Engineer: The target is a Zn-ribbon domain-containing OB-fold protein from the Asgard group.

Target sequence: MSEKPFTVQSYVDFLNEKKLMGTKCKDCGNIDLPPKSICSKCFKSNVEWTEVEGKGKLATFSAIHVGTTLMNKKGYSMKKPYLFGTIDLDVGVSISSHIKGFDELNPEKIKFGTRLKANFEDGTEEFVDRRGNKSERPKVFLSFVPE

Starting minibinder: GEEVLEEIELMIFADMYDAEEYRELIRGASPEERREILEFLRSFRRHFRAILEFGGFSPPVYLPPKNDRGLREARNQLRVIEEMLDELEELESQ

Predicted complex (target, then binder):
């Protein structure tokens, strides 16, 4: 079986399998997350998919107040912000992701260095097939939450 | 719908922006999807401009600057958002 191409769709496909996947350079051992077809350290293309353990510490975050129609459907508004953070993973790379499990109404109380783990939530998404028909399909949503 | 906005989120927030992939995404998007993307990007641009102008605050809730890294990442995210807006507005003008 050939490996998946190093694309956004492949990364999302792995997320739907509840796998956080990056790329590992076979020449220098560097891990890239997000995945890259060319190693960010040595610039060679000899990379492979590797599963990354989603545990680390909160490095920074934003409390994003948006009022778009789609975000309102997901329960976010000018009064309930979307929390987005950067996590320094124990394996030595960083990931930016939705963060949950905090008091989003008091974001000033969120502390840098809080231990976080990857959280995979089952849900659904609307899908338009090749015939233009709307349907729903299973979807896994990634976030990071306190350990 | 939601599929397209998730890709946009990943491009902005998960450091997955690629100009050609983005152009293909918006070319294939329906008129309603393009309006949703535009609304999304404009809201986020306003938010990140406010963070950077007010030292990390965003109306109506002002969050003070967390650290130099957070500000640096916000500048990067704003740059991507503005590029995406430029591309979408150029497409809409054709």
């Amino acid at each position: 079986m050939s490996e998946k191409p190093f694309t956004v769709q492949s990364y999302v496909d792995f997320l739907n399998e509840k796998k956080l996947m990056g790329t590992k350079c076979k020449d220098c051992g560097n891990i890239d997350l997000p995945p890259k077809s060319i190693c960010s350290k040595c610039f060679k293309s000899n990379v492979e998919w590797t599963e990354v353990e989603g545990k680390g510490k909160l490095a920074t975050f934003s409390a994003i107040h948006v009022g778009t129609t789609l975000m309102n459907k997901k329960g976010y508004s000018m009064k309930k912000p979307y929390l987005f953070g950067t996590i320094d993973l124990d394996v030595g790379v960083s990931i930016s992701s939705h963060i949950k499990g905090f008091d989003e109404l008091n974001p000033e109380k969120i502390k840098f260095g809080t231990r976080l783990k990857a959280n995979f939530e089952d849900g659904t998404e609307e899908f338009v097939d090749r015939r233009g028909n709307k349907s729903e399909r299973p979807k896994v949503f990634l976030s990071f939450v306190p350990e | 719908g939601e599929e397209v906005l998730e890709e946009i989120e990943l491009m902005i927030f998960a450091d997955m922006y690629d100009a050609e992939e983005y152009r293909e995404l918006i070319r294939g998007a329906s008129p309603e999807e393009r309006r949703e993307i535009l609304e999304f990007l404009r809201s986020f641009r306003r938010h990140f401009r406010a963070i950077l102008e007010f030292g990390g605050f965003s109306p109506p809730v002002y969050l003070p600057p967390k650290n130099d890294r957070g500000l640096r990442e916000a500048r990067n995210q704003l740059r991507v958002i503005e590029e995406m807006l430029d591309e979408l507005e150029e497409l809409e003008s054709q």

Analyst: All structures and effects here come from computation, not from experiment.

Engineer: The first step is Glu2Asp + Asp18Gln + Pro64Ala. Binder Glu2, in the first helix, rests against target Leu70, while loop residues Asp18 and Pro64 have no lasting contact. What happens?

Analyst: The modelled interaction gets stronger, and this becomes the current lead. The binder shifts, and Asp2 forms a salt bridge with target Lys73 and hydrogen bonds with the backbone of Glu126, despite that residue's like charge. Ala64 meets target Ser62, Gln18 stays free, and binder Glu7, Met16 and Pro65 gain contacts. The shorter acid may fit its polar surroundings better, but the three replacements share the credit.

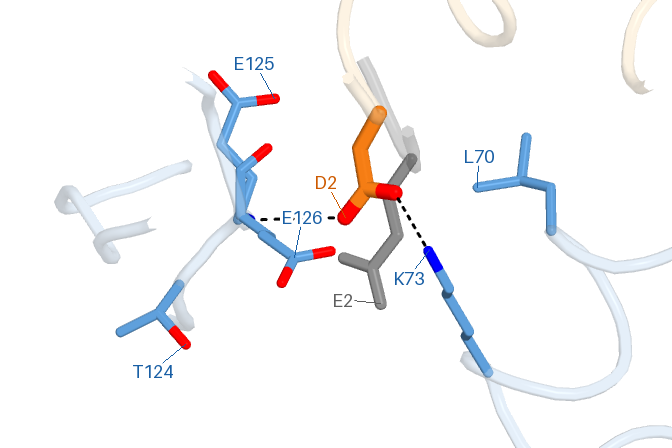
Glu2Asp is shown near target Leu70, Lys73 and Glu126, with the old side chain gray, the new one orange and target residues blue. Dashes in these pictures mark polar contacts in a single prediction; the description keeps to bonds found in a majority of the models.

Engineer: Next is Met16Ser + Arg69Lys + Glu73Asp. Binder Met16, in a loop, lies against target Val8, Tyr11, Pro34 and Pro35. In the fourth helix, Arg69 touches target Ala59, pairs with Asp88 and hydrogen bonds to Ser94, while Glu73 bonds to Thr86.

Analyst: This variant is far less likely to bind, by the model, and has no reliable placement. Serine probably cannot fill methionine's hydrophobic site, and the other replacements keep their charges but alter reach and hydrogen bonding. Any of them could be responsible.

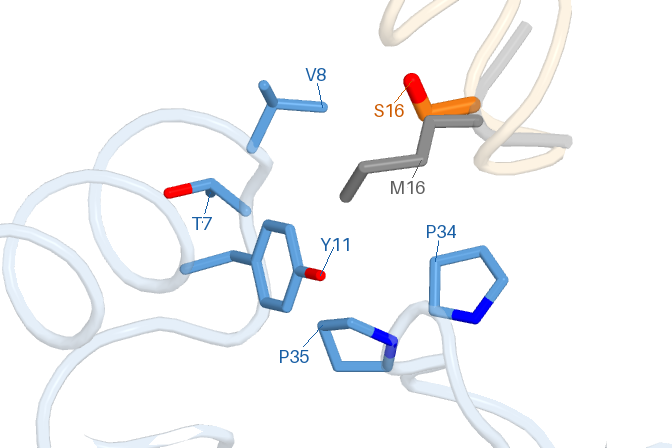
Met16Ser is shown with target Val8, Tyr11, Pro34 and Pro35.

Engineer: What about Ile8Ala + Met16Glu + Leu63Ala? Met16 occupies that same site, binder Ile8 has no regular target partner, and loop residue Leu63 grazes target Ser62 and Ala63.

Analyst: The predicted effect is strongly negative, again without a trustworthy arrangement. Both variants that make position 16 polar fare badly, which suggests a need for hydrophobic bulk. Neither isolates it, though, and the two alanines could also weaken the binder's own fold.

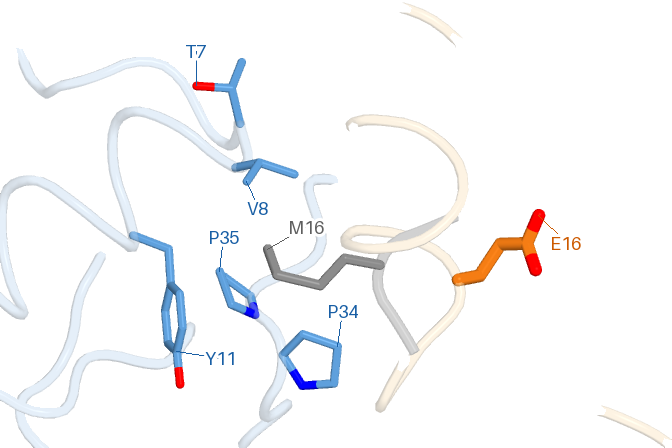
Met16Glu, laid onto the earlier design's pose, is shown with target Val8, Tyr11, Pro34 and Pro35.

Engineer: Now take Glu6Asp + Leu10Met + Ser43Phe. In the binder's first helix, Glu6 touches target Lys139, and Leu10 sits against Val8 and Tyr11. Ser43, in its third helix, skims target Val66 through Thr68.

Analyst: The modelled interaction gets weaker. Asp6 pairs with target Lys74 but lies near the like charge of Glu125. Met10 trades Val8 for Val12 while keeping Tyr11, and Phe43 meets Thr68. The new contacts apparently fail to repay what is disturbed, though the cost cannot be assigned to one replacement.

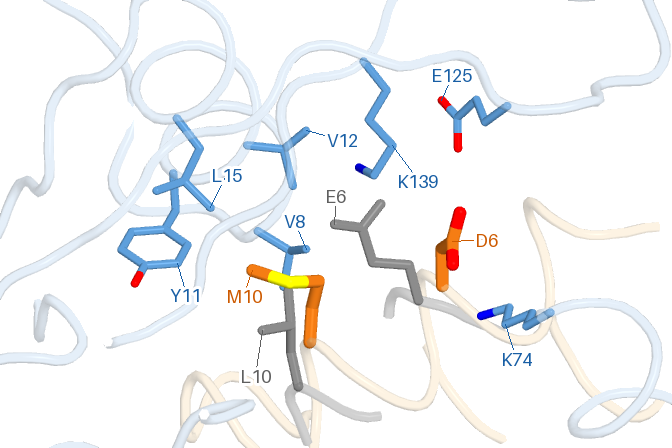
Glu6Asp and Leu10Met are shown with target Val8, Tyr11, Val12, Lys74, Glu125 and Lys139.

Engineer: How does Phe13Leu fare? This first-helix residue leans on target Phe84, and its backbone hydrogen bonds to Ser96.

Analyst: It is predicted to be helpful and joins the current lead. Leu13 touches both Ile64 and Phe84 of the target. A smaller, branched side chain may fit between them better than a rigid ring, enough to offset looser contact at binder Ala64 and Glu73.

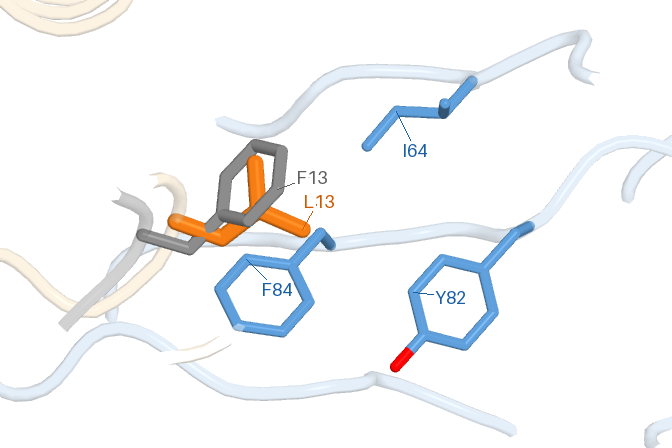
Phe13Leu is shown with target Ile64, Tyr82 and Phe84.

Engineer: And Val61Trp? Binder Val61 is in a loop, against target His65.

Analyst: That is expected to be a much weaker binder, and the model cannot place it with confidence. Tryptophan may be too bulky here, crowding the target or distorting the loop.

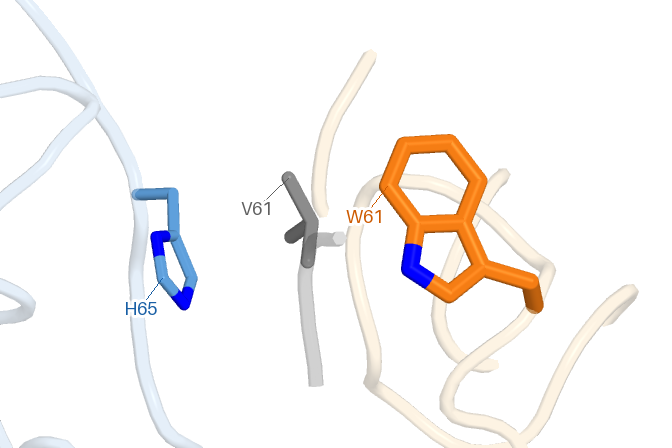
Val61Trp, laid onto the earlier design's pose, is shown beside target His65.

Engineer: The next step is Glu7Leu, in the first helix, where the glutamate touches target Val8.

Analyst: The predicted effect is negative. The binder adopts a different pose in which Leu7 has no consistent target contact. Leucine seems a natural partner for valine, and the contacts do not explain the move.

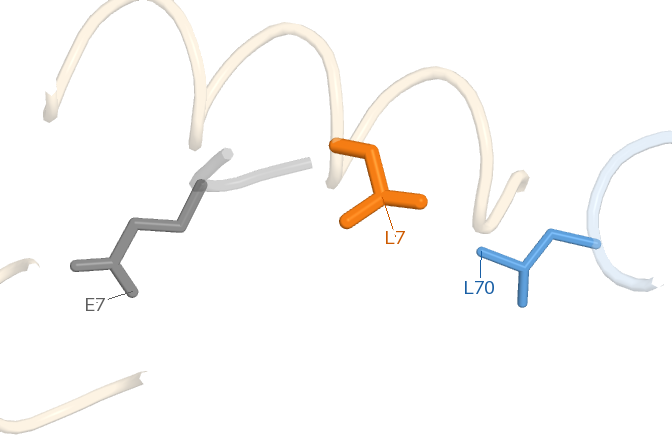
Glu7Leu is shown with target Leu70, the old binder laid onto the new pose.

Engineer: Consider Glu7Leu + Ala14Gly. Glu7 again starts against target Val8, and Ala14, further along the helix, only brushes Pro34, Phe84 and Ser96.

Analyst: Together they make the modelled interaction stronger, and both are carried forward. Leu7 now lies on Val8, while Gly14 remains marginal. Binder Leu10 gains target Tyr11, Glu21 bonds to the backbone of Gln9, and Phe44 reaches Thr68. Glycine is the only difference from the previous step, so removing a methyl group may let the helix settle where leucine is useful. Its effect without Leu7 is unknown.

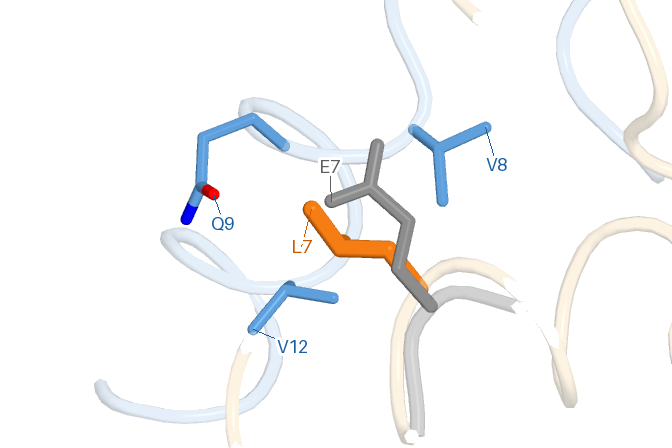
Glu7Leu is shown with target Val8, Gln9 and Val12.

Engineer: What follows from Glu9Arg + Glu21Asp? Binder Glu9 lies at the fringe of target Leu70, Met71, Lys74 and Tyr82. Glu21, in the second helix, touches target Thr7 and Val8 and hydrogen bonds to the backbone of Val8 and Gln9.

Analyst: The pair is predicted to be very harmful, leaving no dependable model of the complex. Aspartate may be too short for those backbone bonds, and arginine reverses a charge near target Lys74.

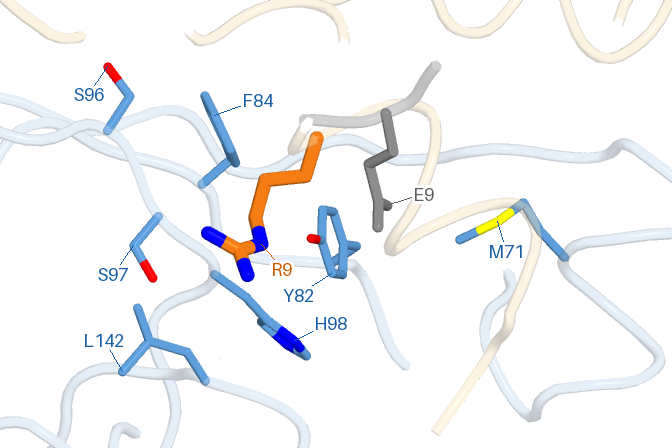
Glu9Arg is shown with target Met71, Tyr82, Phe84 and His98.

Engineer: And Glu9Arg alone, starting from those same light contacts?

Analyst: It is also much less likely to bind, by the model. Arg9 hydrogen bonds to target Tyr82, but binder Glu6 loses its salt bridge with Lys139, Leu10 loses Tyr11, and Phe44 loses Thr68. A long, positive side chain probably unsettles the helix here. Since arginine does large damage by itself, the previous step says little about Asp21.

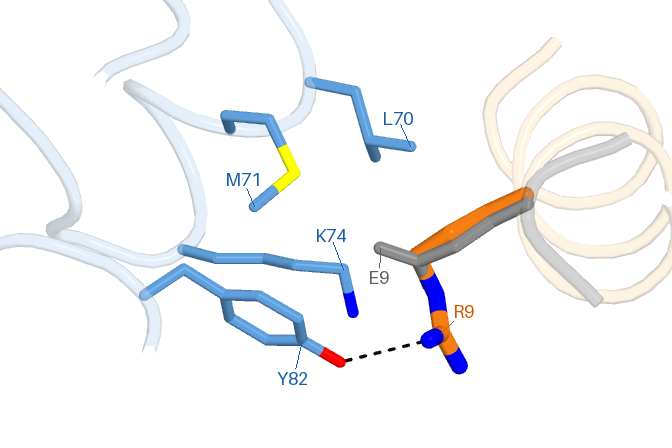
Glu9Arg is shown with target Leu70, Met71, Lys74 and Tyr82.

Engineer: Then comes Asp2Asn + Leu7Tyr. Binder Asp2 touches target Leu70, pairs with Lys73 and bonds to the backbone of Glu126. Leu7 covers Val8.

Analyst: This is expected to be a weaker binder. Neutral Asn2 cannot form the salt bridge and hardly engages its former partners. Tyr7 spreads over target Val8, Gln9 and Val12, and some contacts appear elsewhere, but binder Glu21 loses its bond to Gln9 and Phe44 loses Thr68. The missing charge is a plausible cause, although tyrosine's bulk could contribute.

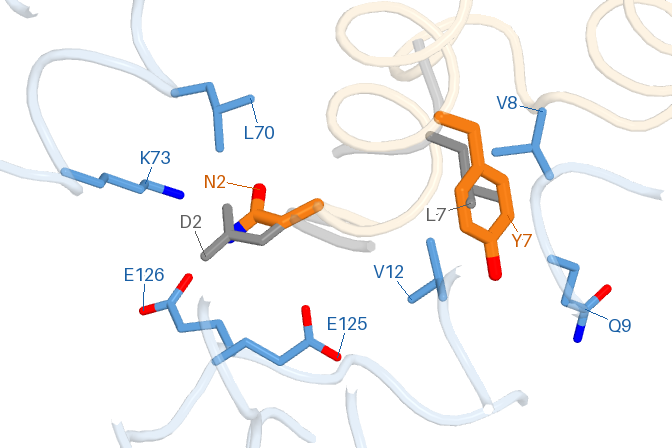
Asp2Asn and Leu7Tyr are shown with target Val8, Gln9, Val12, Leu70, Lys73 and Glu126.

Engineer: What does Gln77Arg do? In the binder's fourth helix, Gln77 only just reaches target Phe84.

Analyst: The predicted effect is positive, so the current lead takes it on. Arg77 lies against Phe84 and hydrogen bonds to target Ser96. Its length likely lets it cover the ring while offering a hydrogen bond donor to the serine.

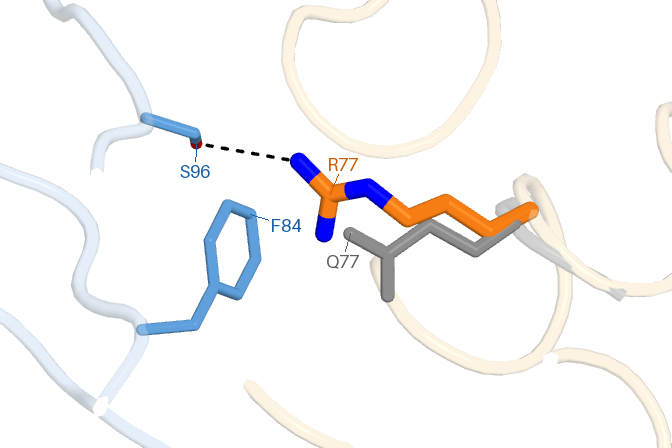
Gln77Arg is shown with target Phe84 and Ser96.

Engineer: Next is Tyr62Leu, at a binder loop position touching target Phe61, Pro107 and Glu108.

Analyst: It is predicted to be harmless but brings no gain, so tyrosine stays. Leu62 keeps only Pro107, suggesting that the ring's wider contacts add little.

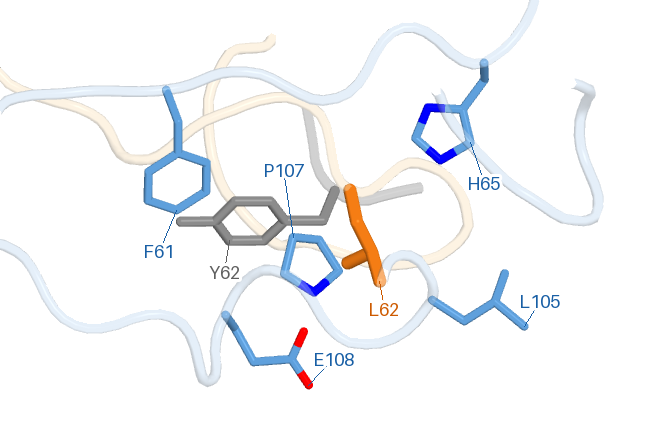
Tyr62Leu is shown with target Phe61, Pro107 and Glu108.

Engineer: How about Glu3Gln + Glu9Pro? In the current lead, binder Glu3 rests on target Phe127, and Glu9 hydrogen bonds to Tyr82.

Analyst: The modelled interaction gets far weaker. The binder shifts, neither new residue holds a target contact, and Asp2 loses Leu70, its salt bridge with Lys73 and its backbone bond with Glu126. A few contacts form elsewhere. Proline lacks the backbone hydrogen a helix needs, making it the likelier culprit, though Gln3 is not examined separately.

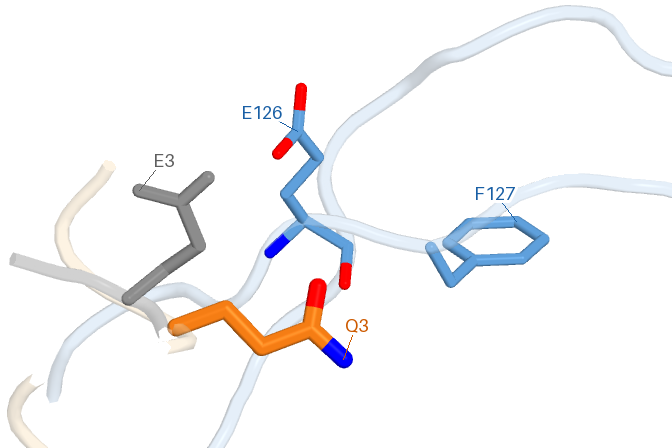
Glu3Gln is shown with target Glu126 and Phe127, the old binder laid onto the new pose.

Engineer: Take Asp15His + His47Ile + Pro65Val. Binder loop residue Asp15 grazes target Pro34 and Ser96. His47, in the third helix, bonds to Ser62 and touches Ile64, and loop residue Pro65 sits against Phe61 and Phe112.

Analyst: The predicted effect is about neutral, and the current lead stands. His15 remains peripheral, Ile47 touches target Ile64 and Gly67 without the hydrogen bond, and Val65 largely withdraws. Binder Ser43, Phe48 and Phe57 gain contacts while Val61 and Ala64 lose theirs, so the changes may simply cancel.

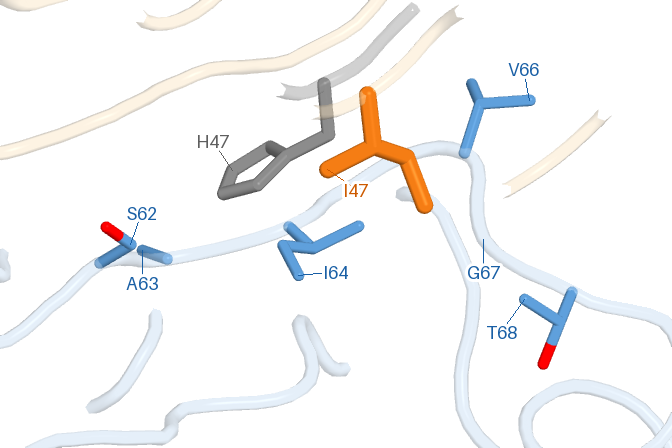
His47Ile is shown with target Ser62, Ile64 and Gly67.

Engineer: What about Glu3Arg + Glu39Arg? Binder Glu3 touches target Phe127, while Glu39, in the third helix, has no lasting partner.

Analyst: The result is more likely to bind, by the model, and both replacements are kept. Arg3 touches target Val12 and forms salt bridges with Asp13 and Glu125, although Arg137 is close. Binder Asp2, Glu6 and Leu13 also gain contacts. Arg39 stays unengaged, so charge pairing at position 3 is the likelier explanation, though it is not isolated.

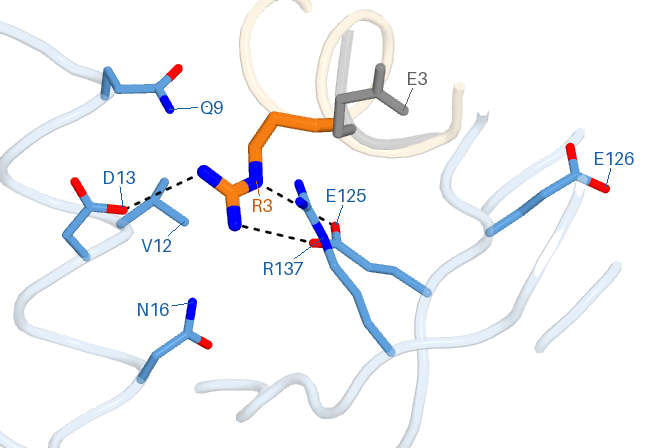
Glu3Arg is shown with target Val12, Asp13, Glu125 and Arg137.

Engineer: Which design comes out best overall?

Analyst: The one from that step, which has a confidently modelled interface and is expected to be a much stronger binder than the start. It carries Glu2Asp + Glu3Arg + Glu7Leu + Phe13Leu + Ala14Gly + Asp18Gln + Glu39Arg + Pro64Ala + Gln77Arg.

Final sequence: GDRVLELIELMILGDMYQAEEYRELIRGASPEERREILRFLRSFRRHFRAILEFGGFSPPVYLAPKNDRGLREARNRLRVIEEMLDELEELESQ

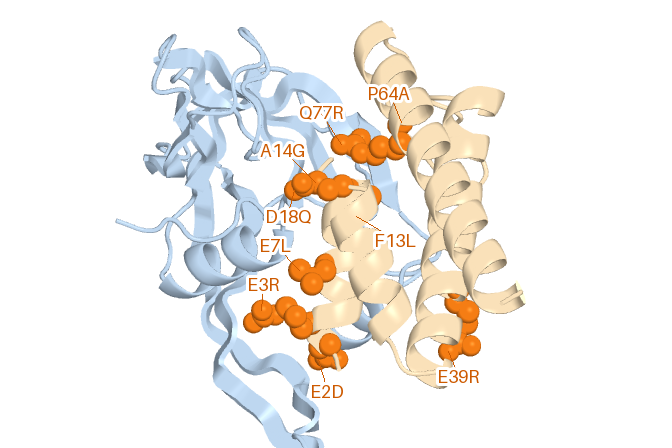
The whole final complex is shown with the target pale blue, the binder pale orange and side chains that differ from the start as orange spheres.

Engineer: So what does this target want from a binder?

Analyst: The predictions favor hydrophobic contacts bordered by well-placed polar groups. Binder Leu7, Leu10 and Met16 cover the target's patch around Val8 and Tyr11, with Leu7 helping only alongside Gly14. Position 13 prefers leucine to phenylalanine against target Ile64 and Phe84, and binder Phe44 also covers Ile64.

Around these, they favor an aspartate at binder position 2 for target Lys73, and arginines at 3 for Asp13 and Glu125 and at 77 for Phe84 and Ser96. Binder Glu21, Arg69 and Glu73 supply further polar links, though their separate worth is unresolved, and position 62 accepts leucine or tyrosine.

The clearest things to avoid are arginine at binder position 9 and tryptophan at 61. On evidence from combined replacements only, the predictions also disfavor proline at 9, a polar residue at 16 and losing the negative charge at 2.